# A minibinder for a Pontibacter STAS/SEC14 domain-containing protein

Our target is a STAS/SEC14 domain-containing protein from Pontibacter.

Target sequence: MVRHDNYELSALKAYTLLDRGTLLNSKLFVTYNEQTETLEIKWEGSVSSNEVRQGYSLIMEYVQRYKPVKWLLDFHNRDKIKRTDQRWVFKNFFPEALRIVSNDVFVAVILPIGSSHELVQELDGDELIQEDNFMIINHFLYREAAQRWLELDKSVKAGA

Starting binder sequence: MKSFKELLEEIAKEAAEDGDEEFAKALREIIEEYDRGLISFQQLVRRAMVAFYRHGRKQQFEELIEELQ

Folding the sequences together gives this model.
């Protein structure tokens, strides 16, 4: 007898059938943009550590389905990212996601409103190596810069 | 004006002369795959970015991209 006990699949179905803005009390919005082939993740408001863990569990369902190599992680309208939550994501979420994608992954993070250029410099060089694949994580103050970085391979011309 | 691939070749040669054999090898392998038609030009750019970042050359890659624009 085959059982579908994977609550992550059930949560994804519910999210697909309902307004995406209702996930985690409207704090998490996830979509896969087929035109740009980019996983777009937006967090809004005050996000507790428990909500971080729940949210990334749901995001993993999109990672499993689409295996996206380009990610836009939008924190523009959320509270300050707690160091302990960042460490949890780097230790528990990103490595598993990279293993599932099984390719190099490029993550652009848009920092919360009021973040400084000094913070961007502090976060520079955050990358994750998982065996043969490499995850590059860059941080930006503005969405346009993040999008340009994710699409830079399309802006480089093959020859003069 | 030099192409992206020509600039990568120059950088790989320079890295080998400077003794950074792992970085030089990474670039040469990516260029070889592209020359053989195994990866697209866009994949060449992405794979090169990864090689530069892995070897602590993020700023050099950013300067390279700026030069081509």

Nothing here is measured in a lab: every structure, and the effect of every mutation, is a computational prediction.

1. We begin with Q42Y, in the binder's third helix, where the glutamine rests against the target's D153. According to the prediction, this candidate binds worse than the template, our best design so far. The tyrosine keeps that contact and also reaches the target's K154, so touching more is not enough. A bulky ring may suit these charged neighbours less well than a flexible amide does.

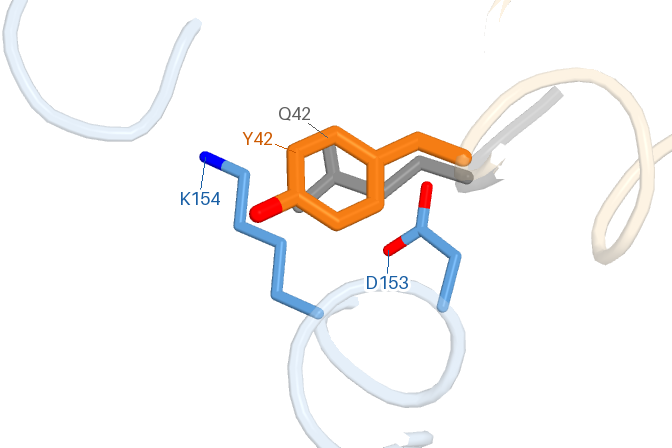
Q42Y beside target residues D153 and K154, with the old side chain gray, the new one orange and the target's residues blue. Only one of the repeated predictions is pictured each time, with dashes for its possible hydrogen bonds; the discussion ignores those that don't recur across predictions.

2. Next is R46W, one turn along the helix. The arginine forms a salt bridge with the target's D153 and lies against its F106 and its similarly charged K70. The binding outlook is likely negative. Tryptophan touches target residues F106, W149, L150, L152 and D153, but the salt bridge is gone, and the binder's V50 loses touch with the target's D104 and F106. The added packing probably cannot repay the lost charge pair and the disturbed neighbour.

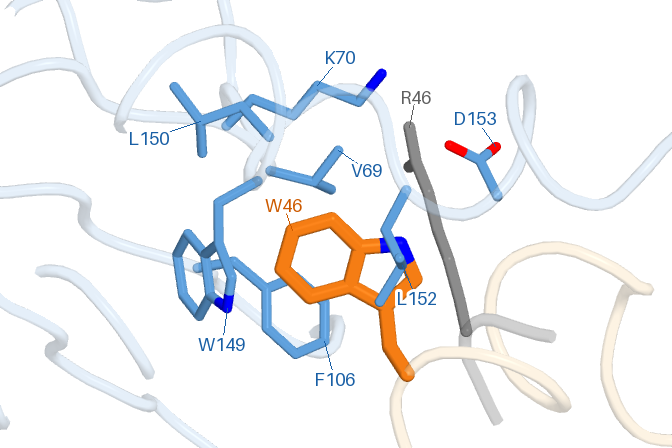
R46W among target residues including K70, F106, W149, L152 and D153.

3. V50T changes a third-helix valine that sits against the target's D104, F106 and F134. In terms of predicted binding, this is a step backward from the template. Threonine gains a hydrogen bond to D104 and stays against F134, but loses F106. The two side chains are nearly the same size, which suggests that this spot between aromatic rings prefers a methyl group to a hydroxyl.

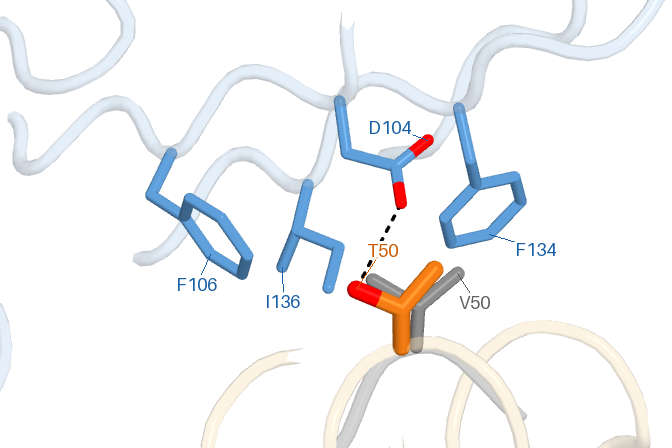
V50T with target residues D104, F106, F134 and I136.

4. With R46V we return to the arginine that pairs with the target's D153 and touches its K70 and F106. This candidate goes down as a large regression in predicted binding. No reliable placement on the target emerges, so we have no new contacts to read. A short, uncharged valine presumably supplies neither the salt bridge nor the reach to F106, which tryptophan at least preserves.

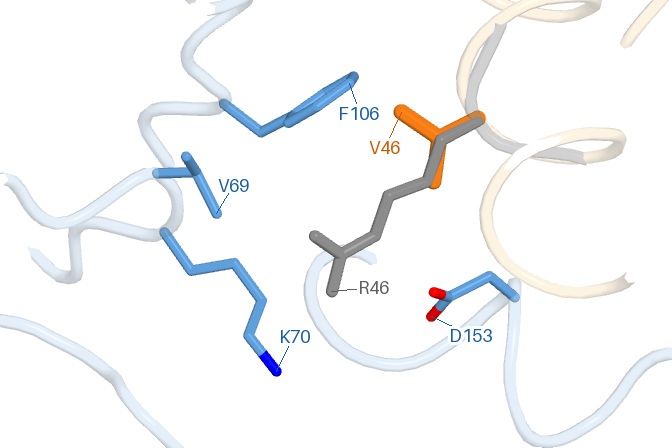
R46V laid onto the template's pose, with target residues V69, K70, F106 and D153.

5. Q42L replaces the glutamine beside the target's D153 with a branched hydrocarbon. The prediction has this variant binding far worse than the template, and leaves its position on the target uncertain. One plausible reading is that leucine shields a carboxylate from water while offering nothing polar in return. The starting design remains our template.

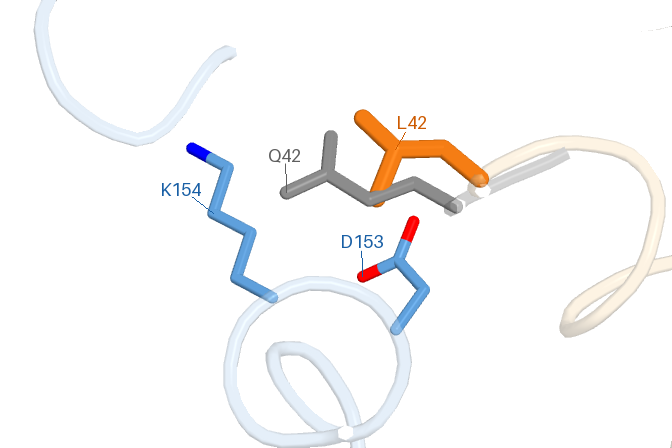
Q42L with target residues D153 and K154.

6. F41D+R47K makes two changes in the third helix. The phenylalanine lies along V156, K157 and A158 in the target's C-terminal tail, while the arginine only grazes the target's D104. The binding outlook is likely positive, and both mutations enter the template. The aspartate touches just A158, and the lysine has no consistent partner. The binder's N-terminal end now engages the tail: its S3 meets the target's G159, and its F4 touches A158 and forms a backbone hydrogen bond with K157. Contacts from the binder's F61 and Q69 drop away. Removing the ring may let the tail settle against the first helix, but we cannot credit either mutation alone.

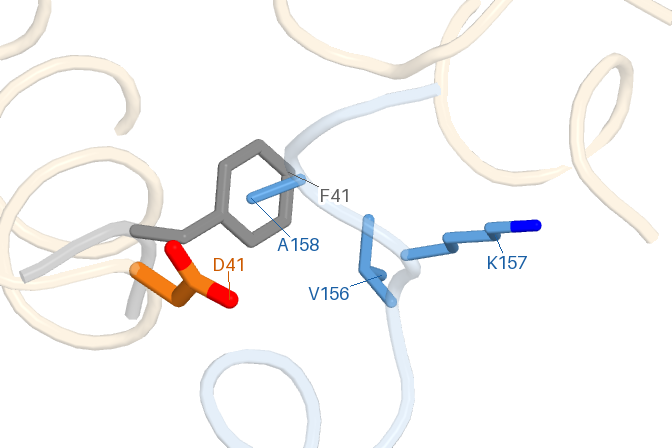
F41D with target residues V156, K157 and A158.

7. Now consider K5F+R54E. In the first helix, K5 makes a backbone hydrogen bond with the target's A158; in the third, R54 leans on the target's F134. For predicted binding, the pair is a long step backward, with no dependable pose to inspect. Glutamate reverses the charge near an acidic stretch of the target, so repulsion is a possibility, though the new phenylalanine could also be responsible.

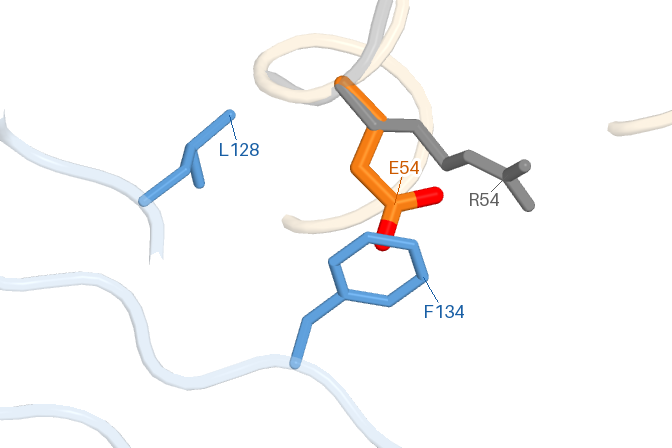
R54E laid onto the template's pose, with target residues L128 and F134.

8. Q42M puts methionine in place of the glutamine, which in this template touches the target's D153 and K154. We log a large regression in computed binding. Methionine keeps only D153, and the losses spread: binder residues F4, R46 and M49 stop packing against the target's V156, D153 and I136, respectively. Because methionine resembles glutamine in length and flexibility, the polar amide looks like the feature that matters.

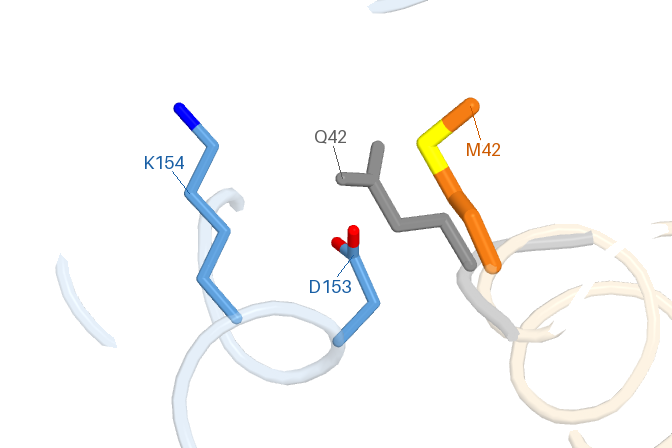
Q42M with target residues D153 and K154.

9. R54N, on its own, swaps the arginine lying against the target's F134 for a short, neutral amide. The variant is predicted to bind far worse than the template, and no trustworthy arrangement of the complex emerges. This position is therefore sensitive even with the binder's K5 intact. The cause may be lost length, lost positive charge or both.

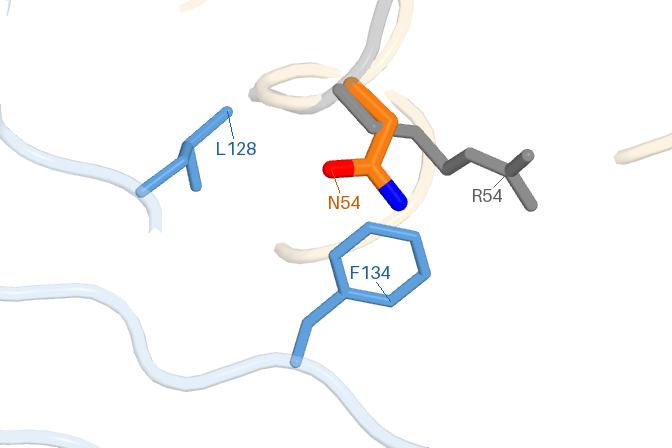
R54N laid onto the template's pose, with target residues L128 and F134.

10. F4L takes us to the first helix, where the phenylalanine touches the target's V156 and A158 and bonds, backbone to backbone, with its K157. The outlook for binding is likely positive, and L4 joins the template. Leucine gives up V156, keeps the other contacts and adds a backbone hydrogen bond to A158. Meanwhile Y34, in the binder's second helix, settles against the target's G159 and hydrogen-bonds to its backbone. The smaller side chain seems to let the end of the tail fit more closely.

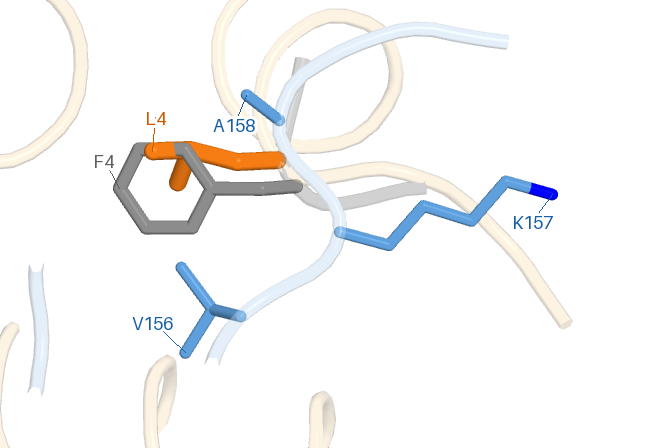
F4L with target residues V156, K157 and A158.

11. D41N removes the charge from the aspartate that touches the target's A158, while keeping its shape. In terms of predicted binding, this is neither a gain nor a loss, and the template keeps D41. Asparagine makes the same contact, so the negative charge probably contributes little here.

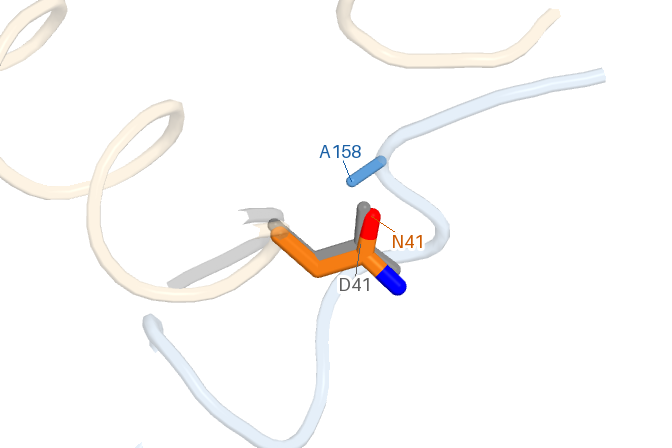
D41N with target residue A158.

12. S3P+L4F alters the loop serine that touches the target's K157 and G159, along with the leucine whose backbone bonds to the target's K157 and A158. This candidate registers as a regression in predicted binding. Proline contacts the target's G159 and A160, while phenylalanine regains V156 and keeps the backbone bonds. However, the binder's Y34 loses its hydrogen bond to G159, and its L44 and L68 lose their contacts with the tail. That fits the earlier preference for leucine, but proline's rigid backbone may share the blame.

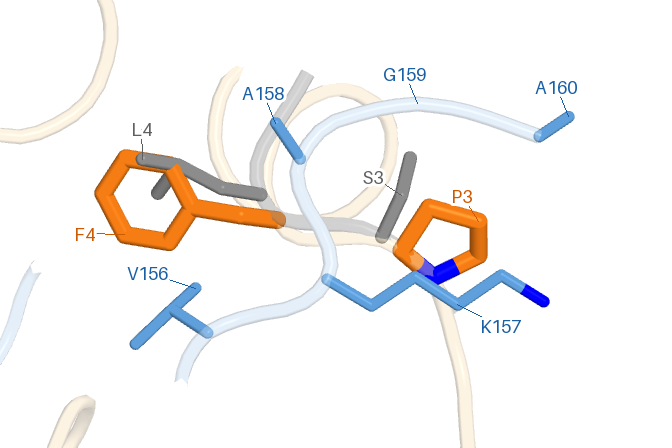
S3P+L4F with target residues V156, K157, A158, G159 and A160.

13. Q42Y+L44F introduces two rings into the third helix, where Q42 touches the target's D153 and K154, and L44 its A158. According to the prediction, the pair binds far worse than the template. Tyrosine now meets the target's K70 and D153, and phenylalanine stays on A158. The binder's R46 loses its salt bridge to D153, and its V45 parts from the target's V156. The broken bridge is a likely contributor. Q42Y alone is already unfavorable in the starting design, but with a different template we cannot separate out the effect of L44F.

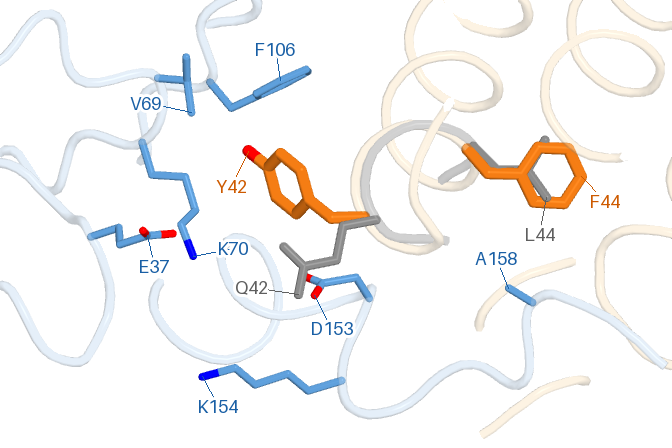
Q42Y+L44F among target residues including K70, F106, D153, K154 and A158.

14. D20L changes an aspartate in a binder loop that has no lasting contact with the target. The binding outlook is likely neutral, and the template stands. Leucine finds no regular partner either, as we might expect for a position outside the interface.

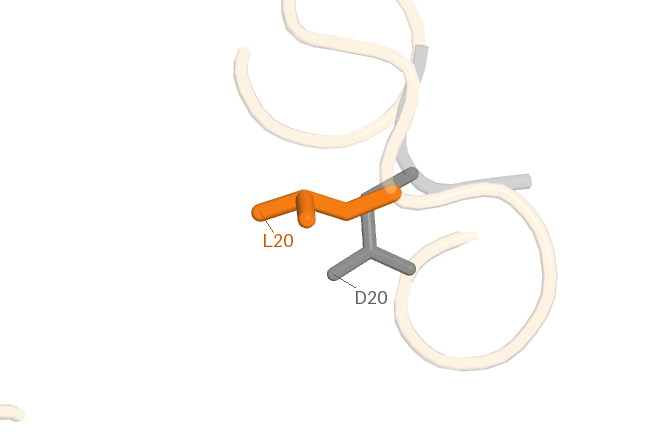
D20L, with no target residue near enough to be drawn.

15. E62Y changes a fourth-helix glutamate that also lacks a consistent target contact. In terms of predicted binding, it is an improvement, and Y62 enters the template. Tyrosine lies against the target's W149 and hydrogen-bonds to both W149 and N138, while the binder's Y53 picks up the target's F134. There are trade-offs: the binder's M49 leaves W149, its K58 loses bonds to the target's E127 and N138, and its R46 sits near the target's positive K70. Tyrosine probably suits this site because it combines an aromatic face with a polar tip.

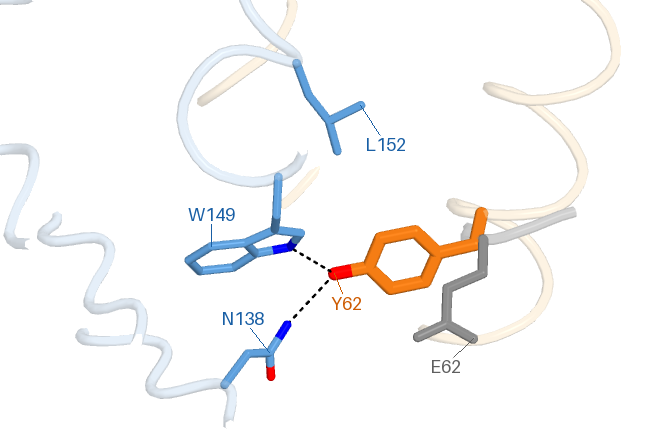
E62Y with target residues N138, W149 and L152.

16. R54I places a branched, nonpolar side chain where the arginine meets the target's F134. This one goes down as a large regression in predicted binding. Isoleucine still touches F134, but the binder's neighbouring Y53 loses both that residue and the target's E127. Hydrophobic contact alone is apparently insufficient. Arginine may help seat Y53 or complement the nearby acidic residues, although it shows no salt bridge in the template.

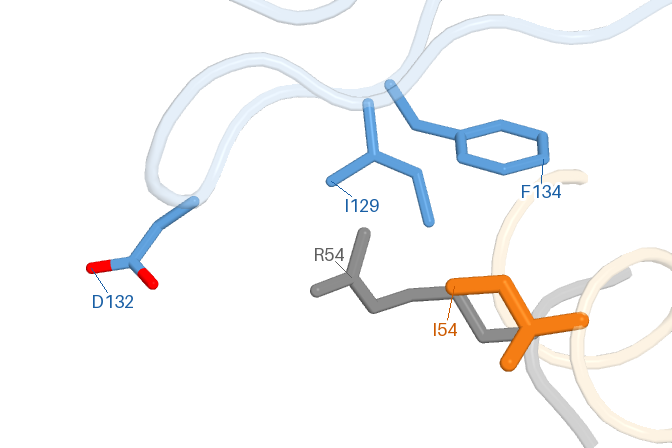
R54I with target residues I129, D132 and F134.

17. D41F restores the original phenylalanine in place of the aspartate touching the target's A158. The variant is predicted to bind about as well as the template, so D41 stays. The ring again spans the target's V156, K157 and A158, and binder residues R46, M49 and F61 gain contacts with the target's L150, W149 and L152, respectively. In exchange, the binder's L4 loses its backbone bonds to the tail, and its S3 leaves the target's G159. These look like comparable ways of holding the tail, which cautions us against crediting F41D alone for the gain from F41D+R47K.

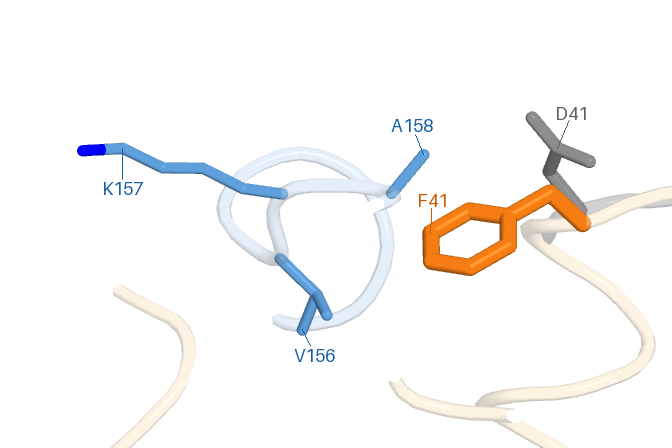
D41F with target residues V156, K157 and A158.

The best design overall is candidate 15, carrying F4L+F41D+R47K+E62Y. It is predicted to bind far better than the starting design, and its interface is modelled with confidence.

Final binder sequence: MKSLKELLEEIAKEAAEDGDEEFAKALREIIEEYDRGLISDQQLVRKAMVAFYRHGRKQQFYELIEELQ

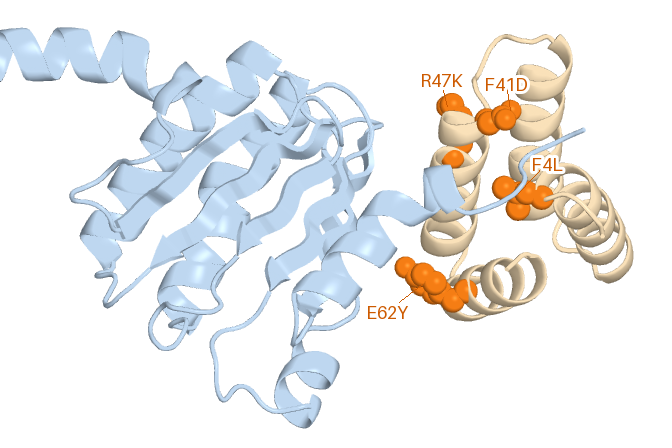
The whole final complex, with the target pale blue, the binder pale orange and the side chains that differ from the start as orange spheres.

So what does this target want from a binder? The predictions favor an interface built on the third helix. They prefer a polar glutamine at 42 beside the target's D153 and K154, an arginine at 46 to pair with D153, a nonpolar valine at 50 against the target's F106 and F134, and a long, positive arginine at 54 on F134. Binder residues V45, M49 and Y53 complete that face, though no candidate tests them. In the fourth helix, tyrosine is favored at 62, where it reaches the target's N138 and W149.

For the target's tail, the predictions favor leucine over phenylalanine at binder position 4, with backbone hydrogen bonds from L4 and K5 and support from Y34. Position 41 tolerates aspartate, asparagine or phenylalanine. The predictions argue against hydrophobic or aromatic replacements at 42, threonine at 50, and giving up the arginine at 46 or 54, even when a substitute touches more of the target.